# Fitting a helical minibinder to the strands of a mutator protein

The surface covered here belongs to a mutator protein from Bacillota. It consists of strands and neighbouring loops, where aromatic and aliphatic side chains lie among polar groups and a lysine. The binder is a helical miniprotein of 63 residues.

Target sequence: MKLKQAYTVIYIKDKTTNKFLFLYRNKKKNDINHGKYIGIGGKIEPGESKDECIMREVYEETNLTLNTFYYMGEVRYIDIGSSTYEKMYVYYSDDYTGEIKECSEGTLKFMSEKEFYASPHWAEDKIFLDYALKNIPFKSVDYYYLNGFNFKTILLNR

Starting binder sequence: QRWLKKKKRLLEAEEENEIFQDDEELRELYNELKKAKTKKEYNEIVDEIIAAIERKDAEEENQ

Computed backbone of the complex, before any changes:
């Protein structure tokens, strides 16, 4: 299968409140994520490592600077109809400096896990979020799709 | 019964896309999927379909 795009995502925890930073995508109507809360991240640029991508995206989207961050695992979104997949590297951090500032892509909000799961989100993400939000690494999660329908999910947690 | 709903939706998606019809192994697995009567059978056949697709993709990449 052909890789279409690689992404990064990070879940940033405020140690004081135990809330995580999410981005509510509300700026463009043609955005596939429109109307949903997602983690911080984006597309990996040519010549950029996944670690470089996380630091750049966090600064660009939130104005925060990460001091430490941890790799959690890899997620693949596999479309068997087109024989293509997208890949996402998942990270966690609870150690940063700076204050969040308005994001051109949406509205930033610190949310508890309970608040997040009660809000609009990608339901299938719970499988890897059960690891990532607890700073527990996993190996991979593969989501298999046909015609936009997820018919199989494979979790490797070691 | 969630697995029955998944089976129904997967069969409907194949009818529209016909991606399993151009390969003898995938076509046979699709026919077995239609006959699956238990969650265990459904899951085993879906796993075989995925394994077959991944093998065929690996063979194409080595050309």
């Amino acid at each position: 299968m052909k890789l279409k795009q690689a992404y990064t995502v990070i879940y940033i925890k405020d140690k004081t409140t135990n809330k995580f930073l999410f981005l509510y995508r509300n700026k463009k109507k043609n955005d596939i994520n429109h109307g949903k809360y997602i983690g911080i991240g984006g597309k990996i640029e040519p010549g950029e490592s996944k670690d470089e991508c996380i630091m750049r995206e966090v600064y660009e989207e939130t104005n925060l600077t990460l001091n430490t961050f941890y790799y959690m695992g890899e997620v693949r979104y596999i479309d068997i109809g087109s024989s293509t997949y997208e890949k996402m590297y998942v990270y966690y951090s609870d150690d940063y400096t700076g204050e969040i500032k308005e994001c051109s892509e949406g509205t930033l909000k610190f949310m508890s896990e309970k608040e997040f799961y009660a809000s609009p989100h990608w339901a299938e993400d719970k499988i890897f979020l059960d690891y990532a939000l607890k700073n527990i690494p996993f190996k991979s999660v593969d989501y298999y799709y046909l015609n936009g329908f997820n018919f199989k999910t494979i979790l490797l947690n070691r | 019964q969630r697995w029955l709903k998944k089976k129904k939706r997967l069969l409907e998606a194949e009818e529209e896309n016909e991606i399993f019809q151009d390969d003898e192994e995938l076509r046979e697995l699709y026919n077995e999927l239609k006959k699956a009567k238990t969650k265990k059978e459904y899951n085993e056949i879906v796993d075989e379909i995925i394994a077959a697709i991944e093998r065929k993709d690996a063979e194409e990449e080595n050309q």

All structures and outcomes here are computed, so any change in binding is a prediction and not a measurement. Each round edits the baseline, meaning the best design so far, and is compared with it. Edits always refer to the binder.

## Helix 1 and helix 4 along the strands

At the start, the binder's helix 1 lies against target L146, N147, F149 and F151. Helix 2 meets target I80 and G81, while helix 4 runs across target F151, K152, Y144, I80 and M1.

What happens when round 1 combines L10Q and E16K in helix 1 with I50M in helix 4? The variant comes out behind in the prediction. In the baseline, binder L10 rests on target L146 and F151, E16 hydrogen-bonds to target N147, and I50 sits against target Y144, F151 and K152. The variant cannot be placed reliably, so its contacts are unknown. Putting a polar glutamine into a hydrophobic patch is one plausible cost.

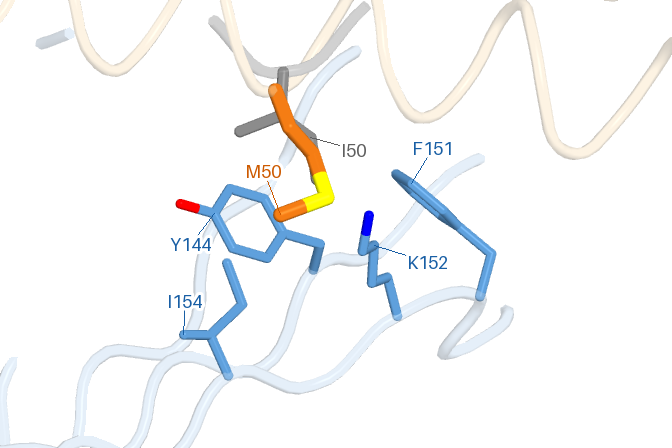
I50M beside target Y144, F151, K152 and I154, with the old side chain gray, the new one orange and target residues blue. Here and below, any dashes link polar atoms that lie close in one sampled model; the text goes by what most predictions agree on, which may be fewer bonds.

How does round 2 fare with A13V, N17R, I50M and D57E? It falls behind in the prediction. Binder A13 and the loop residue N17 both touch target L146, while D57 hydrogen-bonds to the backbone of target M1. Larger side chains might crowd these spots, but the variant's position is too uncertain to tell.

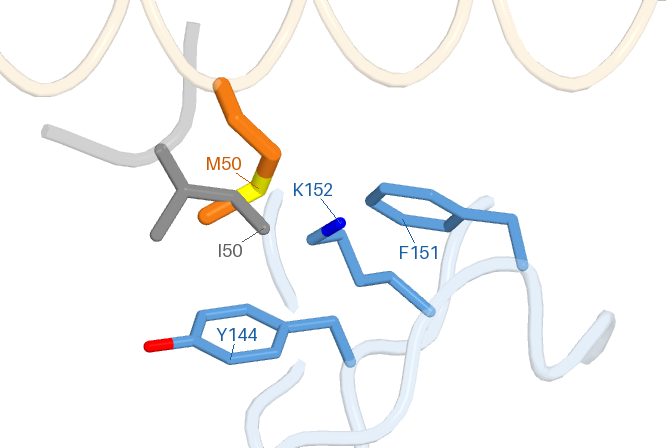
I50M with target Y144, F151 and K152.

Round 3 keeps to helix 1: what do R9L, L10P and E16L do? The prediction puts them behind, with no dependable pose. The edits replace the arginine lying on target F149, the leucine beside it and the hydrogen-bond partner of target N147. Proline lacks the backbone NH that a helix needs, which makes L10P a suspect, though it is not tested alone.

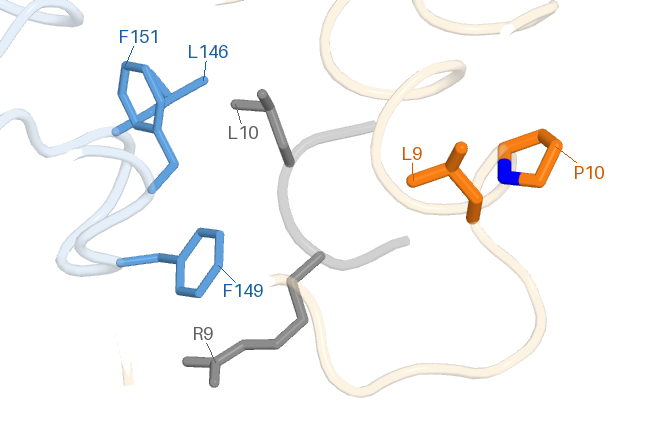
L10P and R9L near target L146, F149 and F151, with the variant laid onto the earlier design's pose.

What about E16R, N17F and V46L in round 4? This set comes out behind in the prediction. It reverses the charge facing target N147, puts a ring beside target L146, and enlarges the helix 4 valine that meets target F151 and K152. No trustworthy pose emerges to show which change matters.

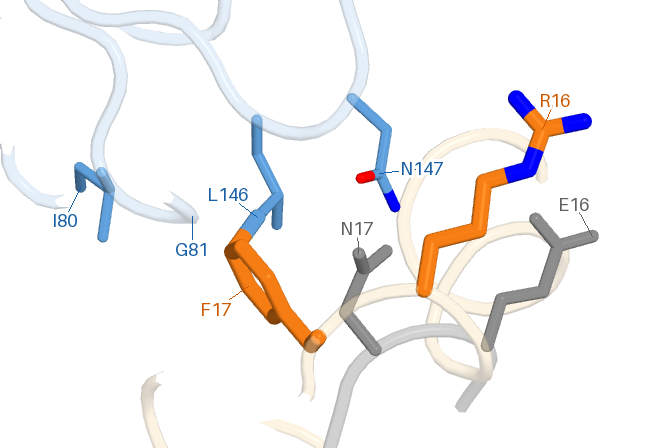
N17F and E16R near target I80, G81, L146 and N147.

Where do K6F, L10I and I19T leave the design in round 5? They leave it behind the baseline in the prediction. Binder K6 lies along target F149, and I19 in helix 2 covers target I80 and G81. A phenylalanine could in principle pair with the target's ring, but the edits also reshape position 10 and make position 19 more polar, and how the variant sits is unresolved.

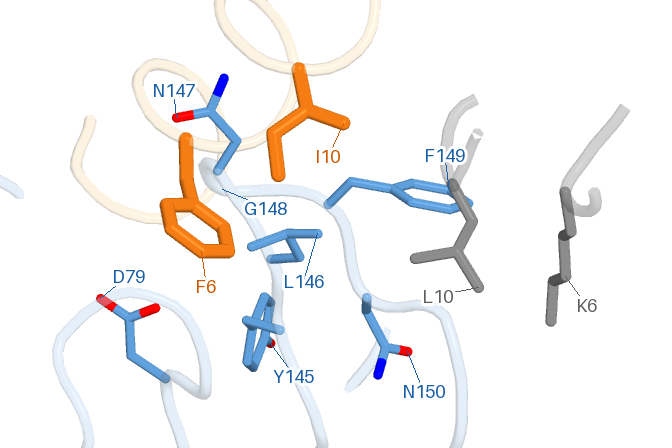
K6F and L10I, laid onto the earlier design's pose, with target D79, Y145, L146, N147, G148, F149 and N150.

## Around the target's L146 and N147

What does E16Q do alone in round 6? It comes out far ahead in the prediction and becomes the baseline. The glutamate's hydrogen bond to target N147 gives way to only a faint contact. Elsewhere, binder E14 and F20 settle against target L146, D57 gains a hydrogen bond to target S83, and I19 leaves target I80 and G81.

Glutamine has nearly the shape of glutamate without the charge, which may let the binder seat itself better around target L146. Models of later baselines show Q16 hydrogen-bonding to target N147, so that link is not lost for good.

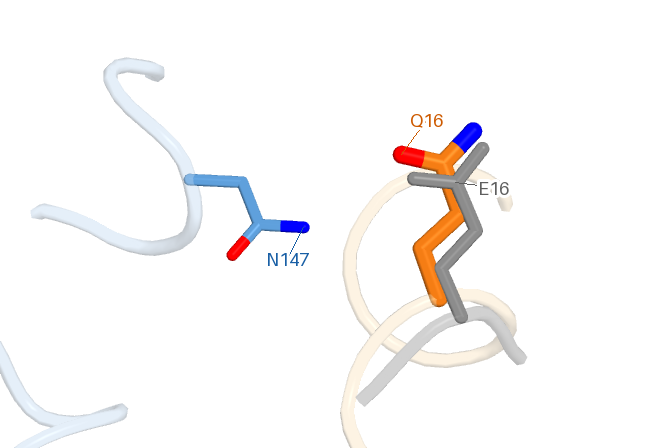
E16Q beside target N147.

How does the new baseline respond to L10H, N17H, F20R and V46I in round 7? The prediction places the variant far behind, without a clear pose. Binder L10 now touches target L146, F149 and F151, and F20 spans target I80 and L146. Histidine and arginine probably suit these greasy contacts poorly, though the other edits may contribute.

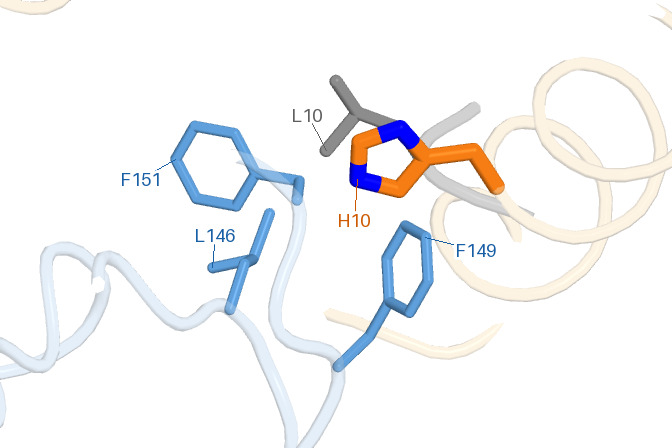
L10H near target L146, F149 and F151, with the variant laid onto the earlier design's pose.

What follows from E14M, F20I, K35N and E54Y in round 8? The design comes out ahead in the prediction, and all four edits are carried forward. Binder M14 keeps the contact with target L146, now with a nonpolar side chain. Y54 preserves the hydrogen bond to target Y144 and adds a ring against both that residue and target M1. Binder I20 touches target L146 but no longer I80, and position 35 in helix 3 has no lasting target contact before or after.

Nearby, binder N17 eases off target L146 and E61 loses its bond to target M1, while D57 trades packing against M1 for added hydrogen bonding to its backbone. Better nonpolar cover from positions 14 and 54 is a reasonable explanation, but neither edit is isolated.

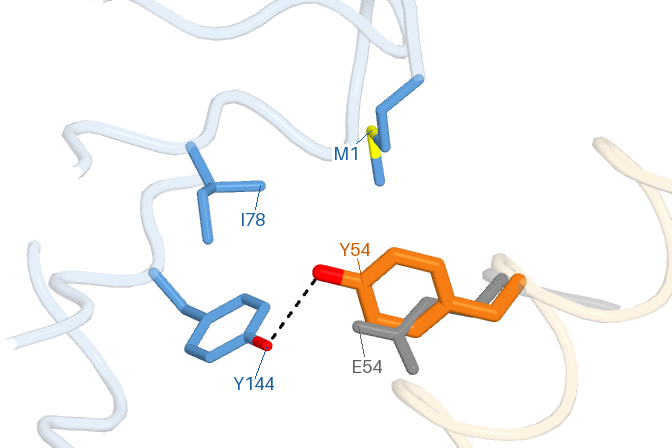
E54Y with target M1, I78 and Y144.

## Helix 4 and its neighbours

How do L10I, D47Q and D57H fare in round 9? They land far behind in the prediction. Binder D47 forms a salt bridge with target K152, which neutral glutamine cannot reproduce, and D57 hydrogen-bonds to target S83 and the M1 backbone. Losing these aspartates could be costly, as could reshaping L10, but no reliable pose is available to settle it.

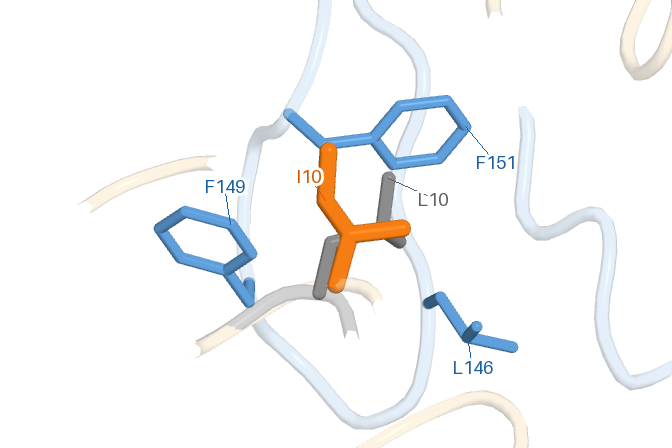
L10I beside target L146, F149 and F151.

Does K40Q, in helix 4, make a difference in round 10? It comes out about level in the prediction, and the baseline keeps its lysine. Neither side chain makes steady contact with the target, which probably explains why removing the charge matters so little.

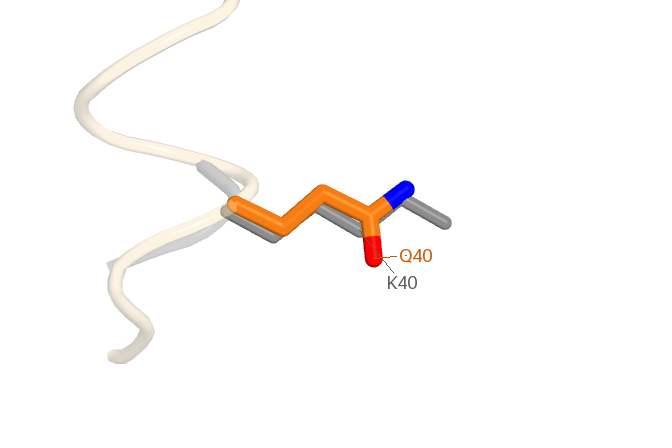
K40Q, with no target residue close enough to be drawn.

What becomes of the design with K6Q, N17Q and I50A in round 11? In the prediction it drops far behind, and its placement is uncertain. Binder K6 rests on target F149, and N17 only grazes target G81 and L146. Binder I50, however, reaches target Y144, F151 and K152, and alanine's lone methyl group would probably leave a gap there.

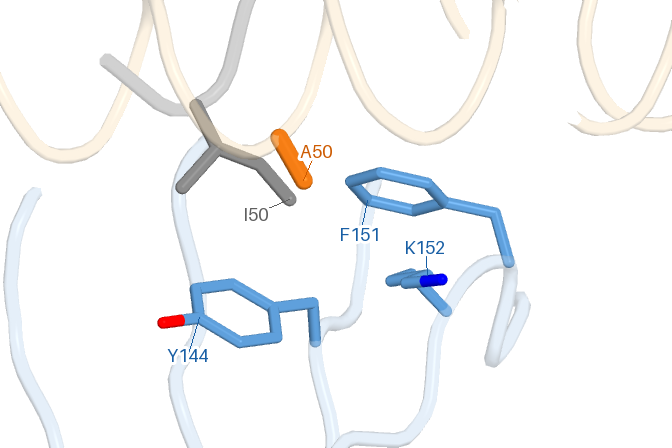
I50A facing target Y144, F151 and K152.

And A13G, Q16M, D47N and I50N in round 12? This combination comes out far behind in the prediction. Glycine removes the methyl group on target L146 and tends to loosen helices, while methionine gives up the amide that bonds to target N147. The asparagines remove the charge paired with target K152 and make position 50 polar. With no credible pose, the loss cannot be divided among them.

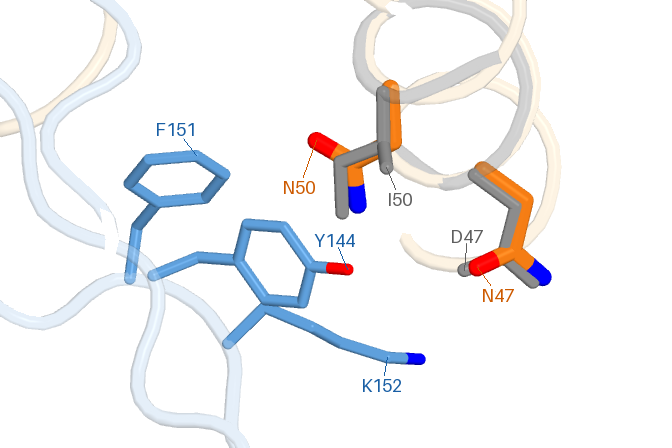
I50N and D47N near target Y144, F151 and K152, with the variant laid onto the earlier design's pose.

What does I49K, in helix 4, do in round 13? The prediction has it behind. The isoleucine only brushes target I80, whereas the longer lysine lies against it, and the whole binder shifts. Binder A13 and Q16 gain backbone hydrogen bonds with target N147, and I53 reaches target M1. However, K6 leaves target F149, A13 leaves target L146, and Q16 loses its earlier bond to N147. The new contacts apparently do not repay the disturbance to helix 1.

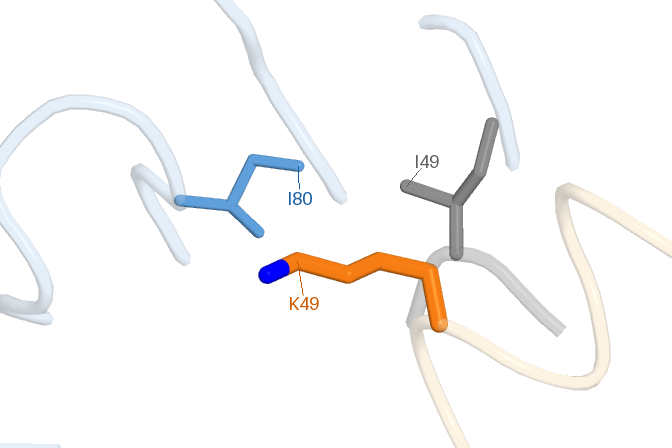
I49K beside target I80.

## The faces meeting the target's F149, F151 and I80

Where do K6S, R9K and I20F take the design in round 14? It moves ahead in the prediction, and this becomes the baseline. The short binder S6 hardly reaches target F149, while K9 lies on that ring as the arginine did. Position 20 returns to phenylalanine and still touches target L146. The contacts do not explain the gain, and since round 8 made the opposite swap at position 20, neither residue is shown to be superior there.

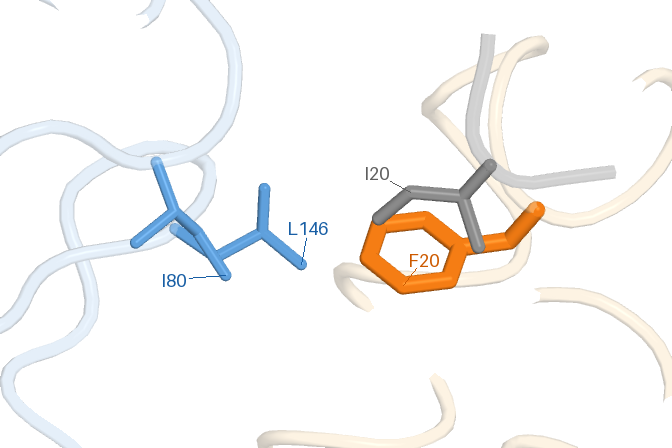
I20F near target I80 and L146.

How much does L10V matter by itself in round 15? It comes out far behind in the prediction. Valine still touches target F149 and F151 but loses L146, and a new contact between binder S6 and target F149 does not compensate. Leucine's reach and shape seem to be what this patch needs. Length alone may not suffice, since the variants carrying isoleucine here also trailed, albeit with other edits.

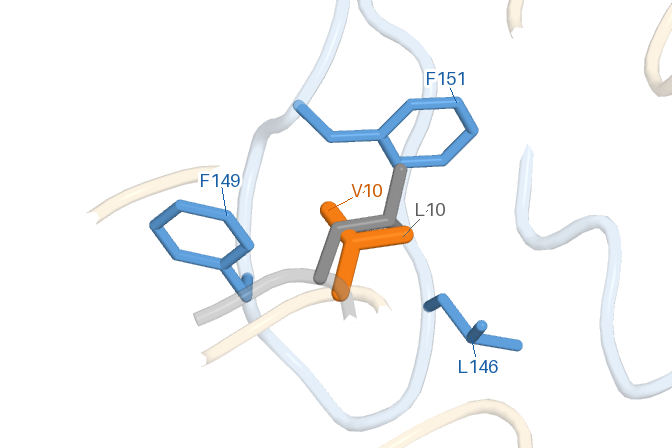
L10V with target L146, F149 and F151.

What is the effect of Q16N, N17F, F20Y and I50V in round 16? Together they finish far behind in the prediction. The shorter binder N16 loses the hydrogen bond to target N147, Y20 has no stable contact, and V50 keeps target Y144 and F151 but loses K152. Binder F17 adds target G81 to its contact with L146, yet L10 comes away from L146. The fit seems to loosen in several places at once.

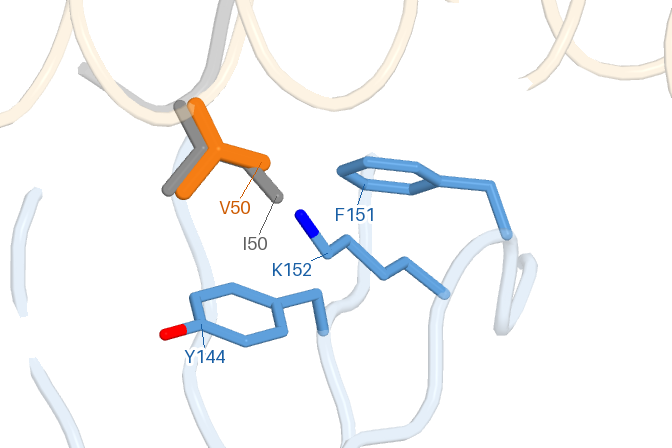
I50V beside target Y144, F151 and K152.

Does I53V, in helix 4, change the picture in round 17? The prediction leaves it roughly even with the baseline, which stays as it is. Valine rests on target I80 just as isoleucine does, so the extra carbon appears dispensable here.

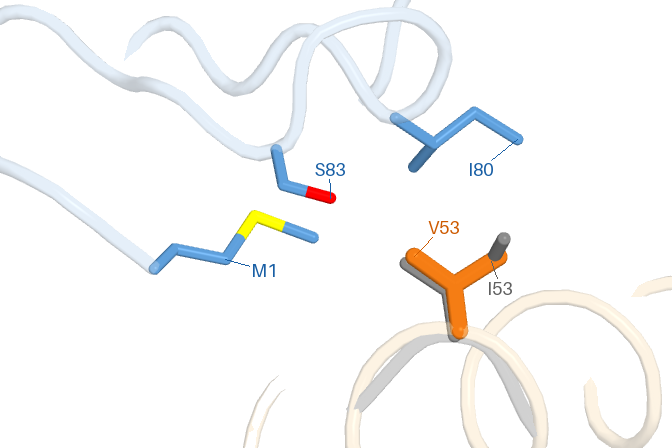
I53V near target M1, I80 and S83.

What do K9M, L10T and I50V bring in round 18? The variant comes out far behind in the prediction. Binder M9 still lies on target F149, V50 retains the isoleucine's partners this time, and A13 gains a backbone hydrogen bond with target N147. Binder T10, however, keeps only target F151, losing L146 and F149. Given the result for valine, this short, polar replacement is the likeliest cause, though it is not isolated.

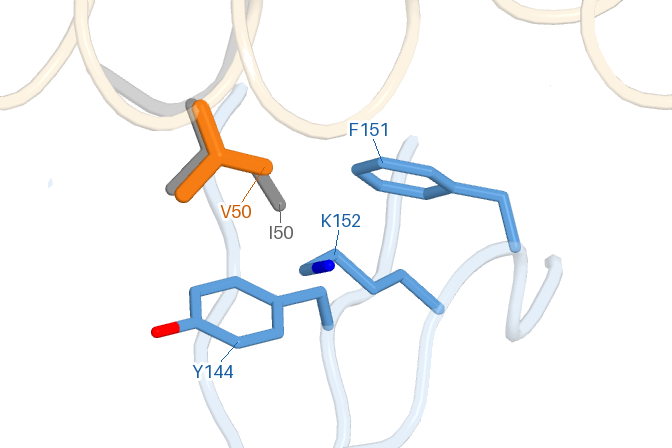
I50V with target Y144, F151 and K152.

## What this surface asks of a binder

The best design is the one from round 14, which comes out far ahead of the start in the prediction and has a confidently modelled interface. It carries K6S, R9K, E14M, E16Q, K35N and E54Y.

Final binder sequence: QRWLKSKKKLLEAMEQNEIFQDDEELRELYNELKNAKTKKEYNEIVDEIIAAIYRKDAEEENQ

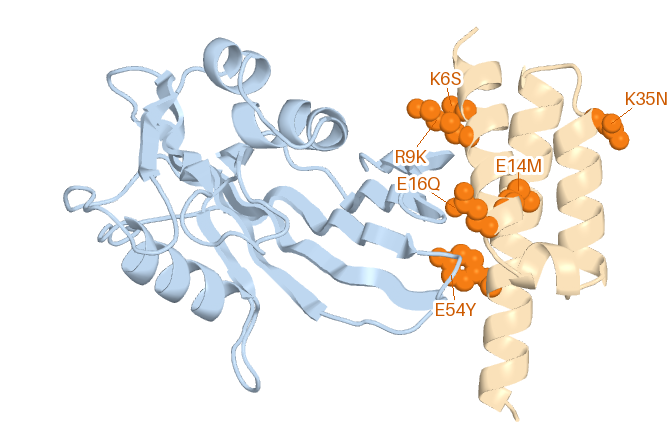
The whole final complex, with the target pale blue, the binder pale orange and side chains that differ from the start shown as orange spheres.

The predictions favor a hydrophobic cover over target L146, F149 and F151, centred on leucine at binder position 10. Binder A13, M14, N17 and F20 surround target L146, and K9 lies along target F149. At position 16, facing target N147, neutral glutamine is clearly favored over glutamate. Positions 10 and 16 have the firmest support, because each was edited alone.

On helix 4, the favored design sets V46 against target F151 and K152, with I50 also reaching target Y144. Binder D47 supplies a negative charge for target K152, Y54 offers a ring and a hydrogen bond to target Y144, and D57 bonds to target S83 and the M1 backbone. These preferences rest on contacts and combined edits, so they are less certain. Position 53 accepts isoleucine or valine against target I80, and position 40 tolerates glutamine.

The predictions argue against shortening L10 or placing lysine at position 49. More tentatively, they disfavor polar residues or proline at position 10, smaller or polar residues at position 50, and removing the charge at position 47.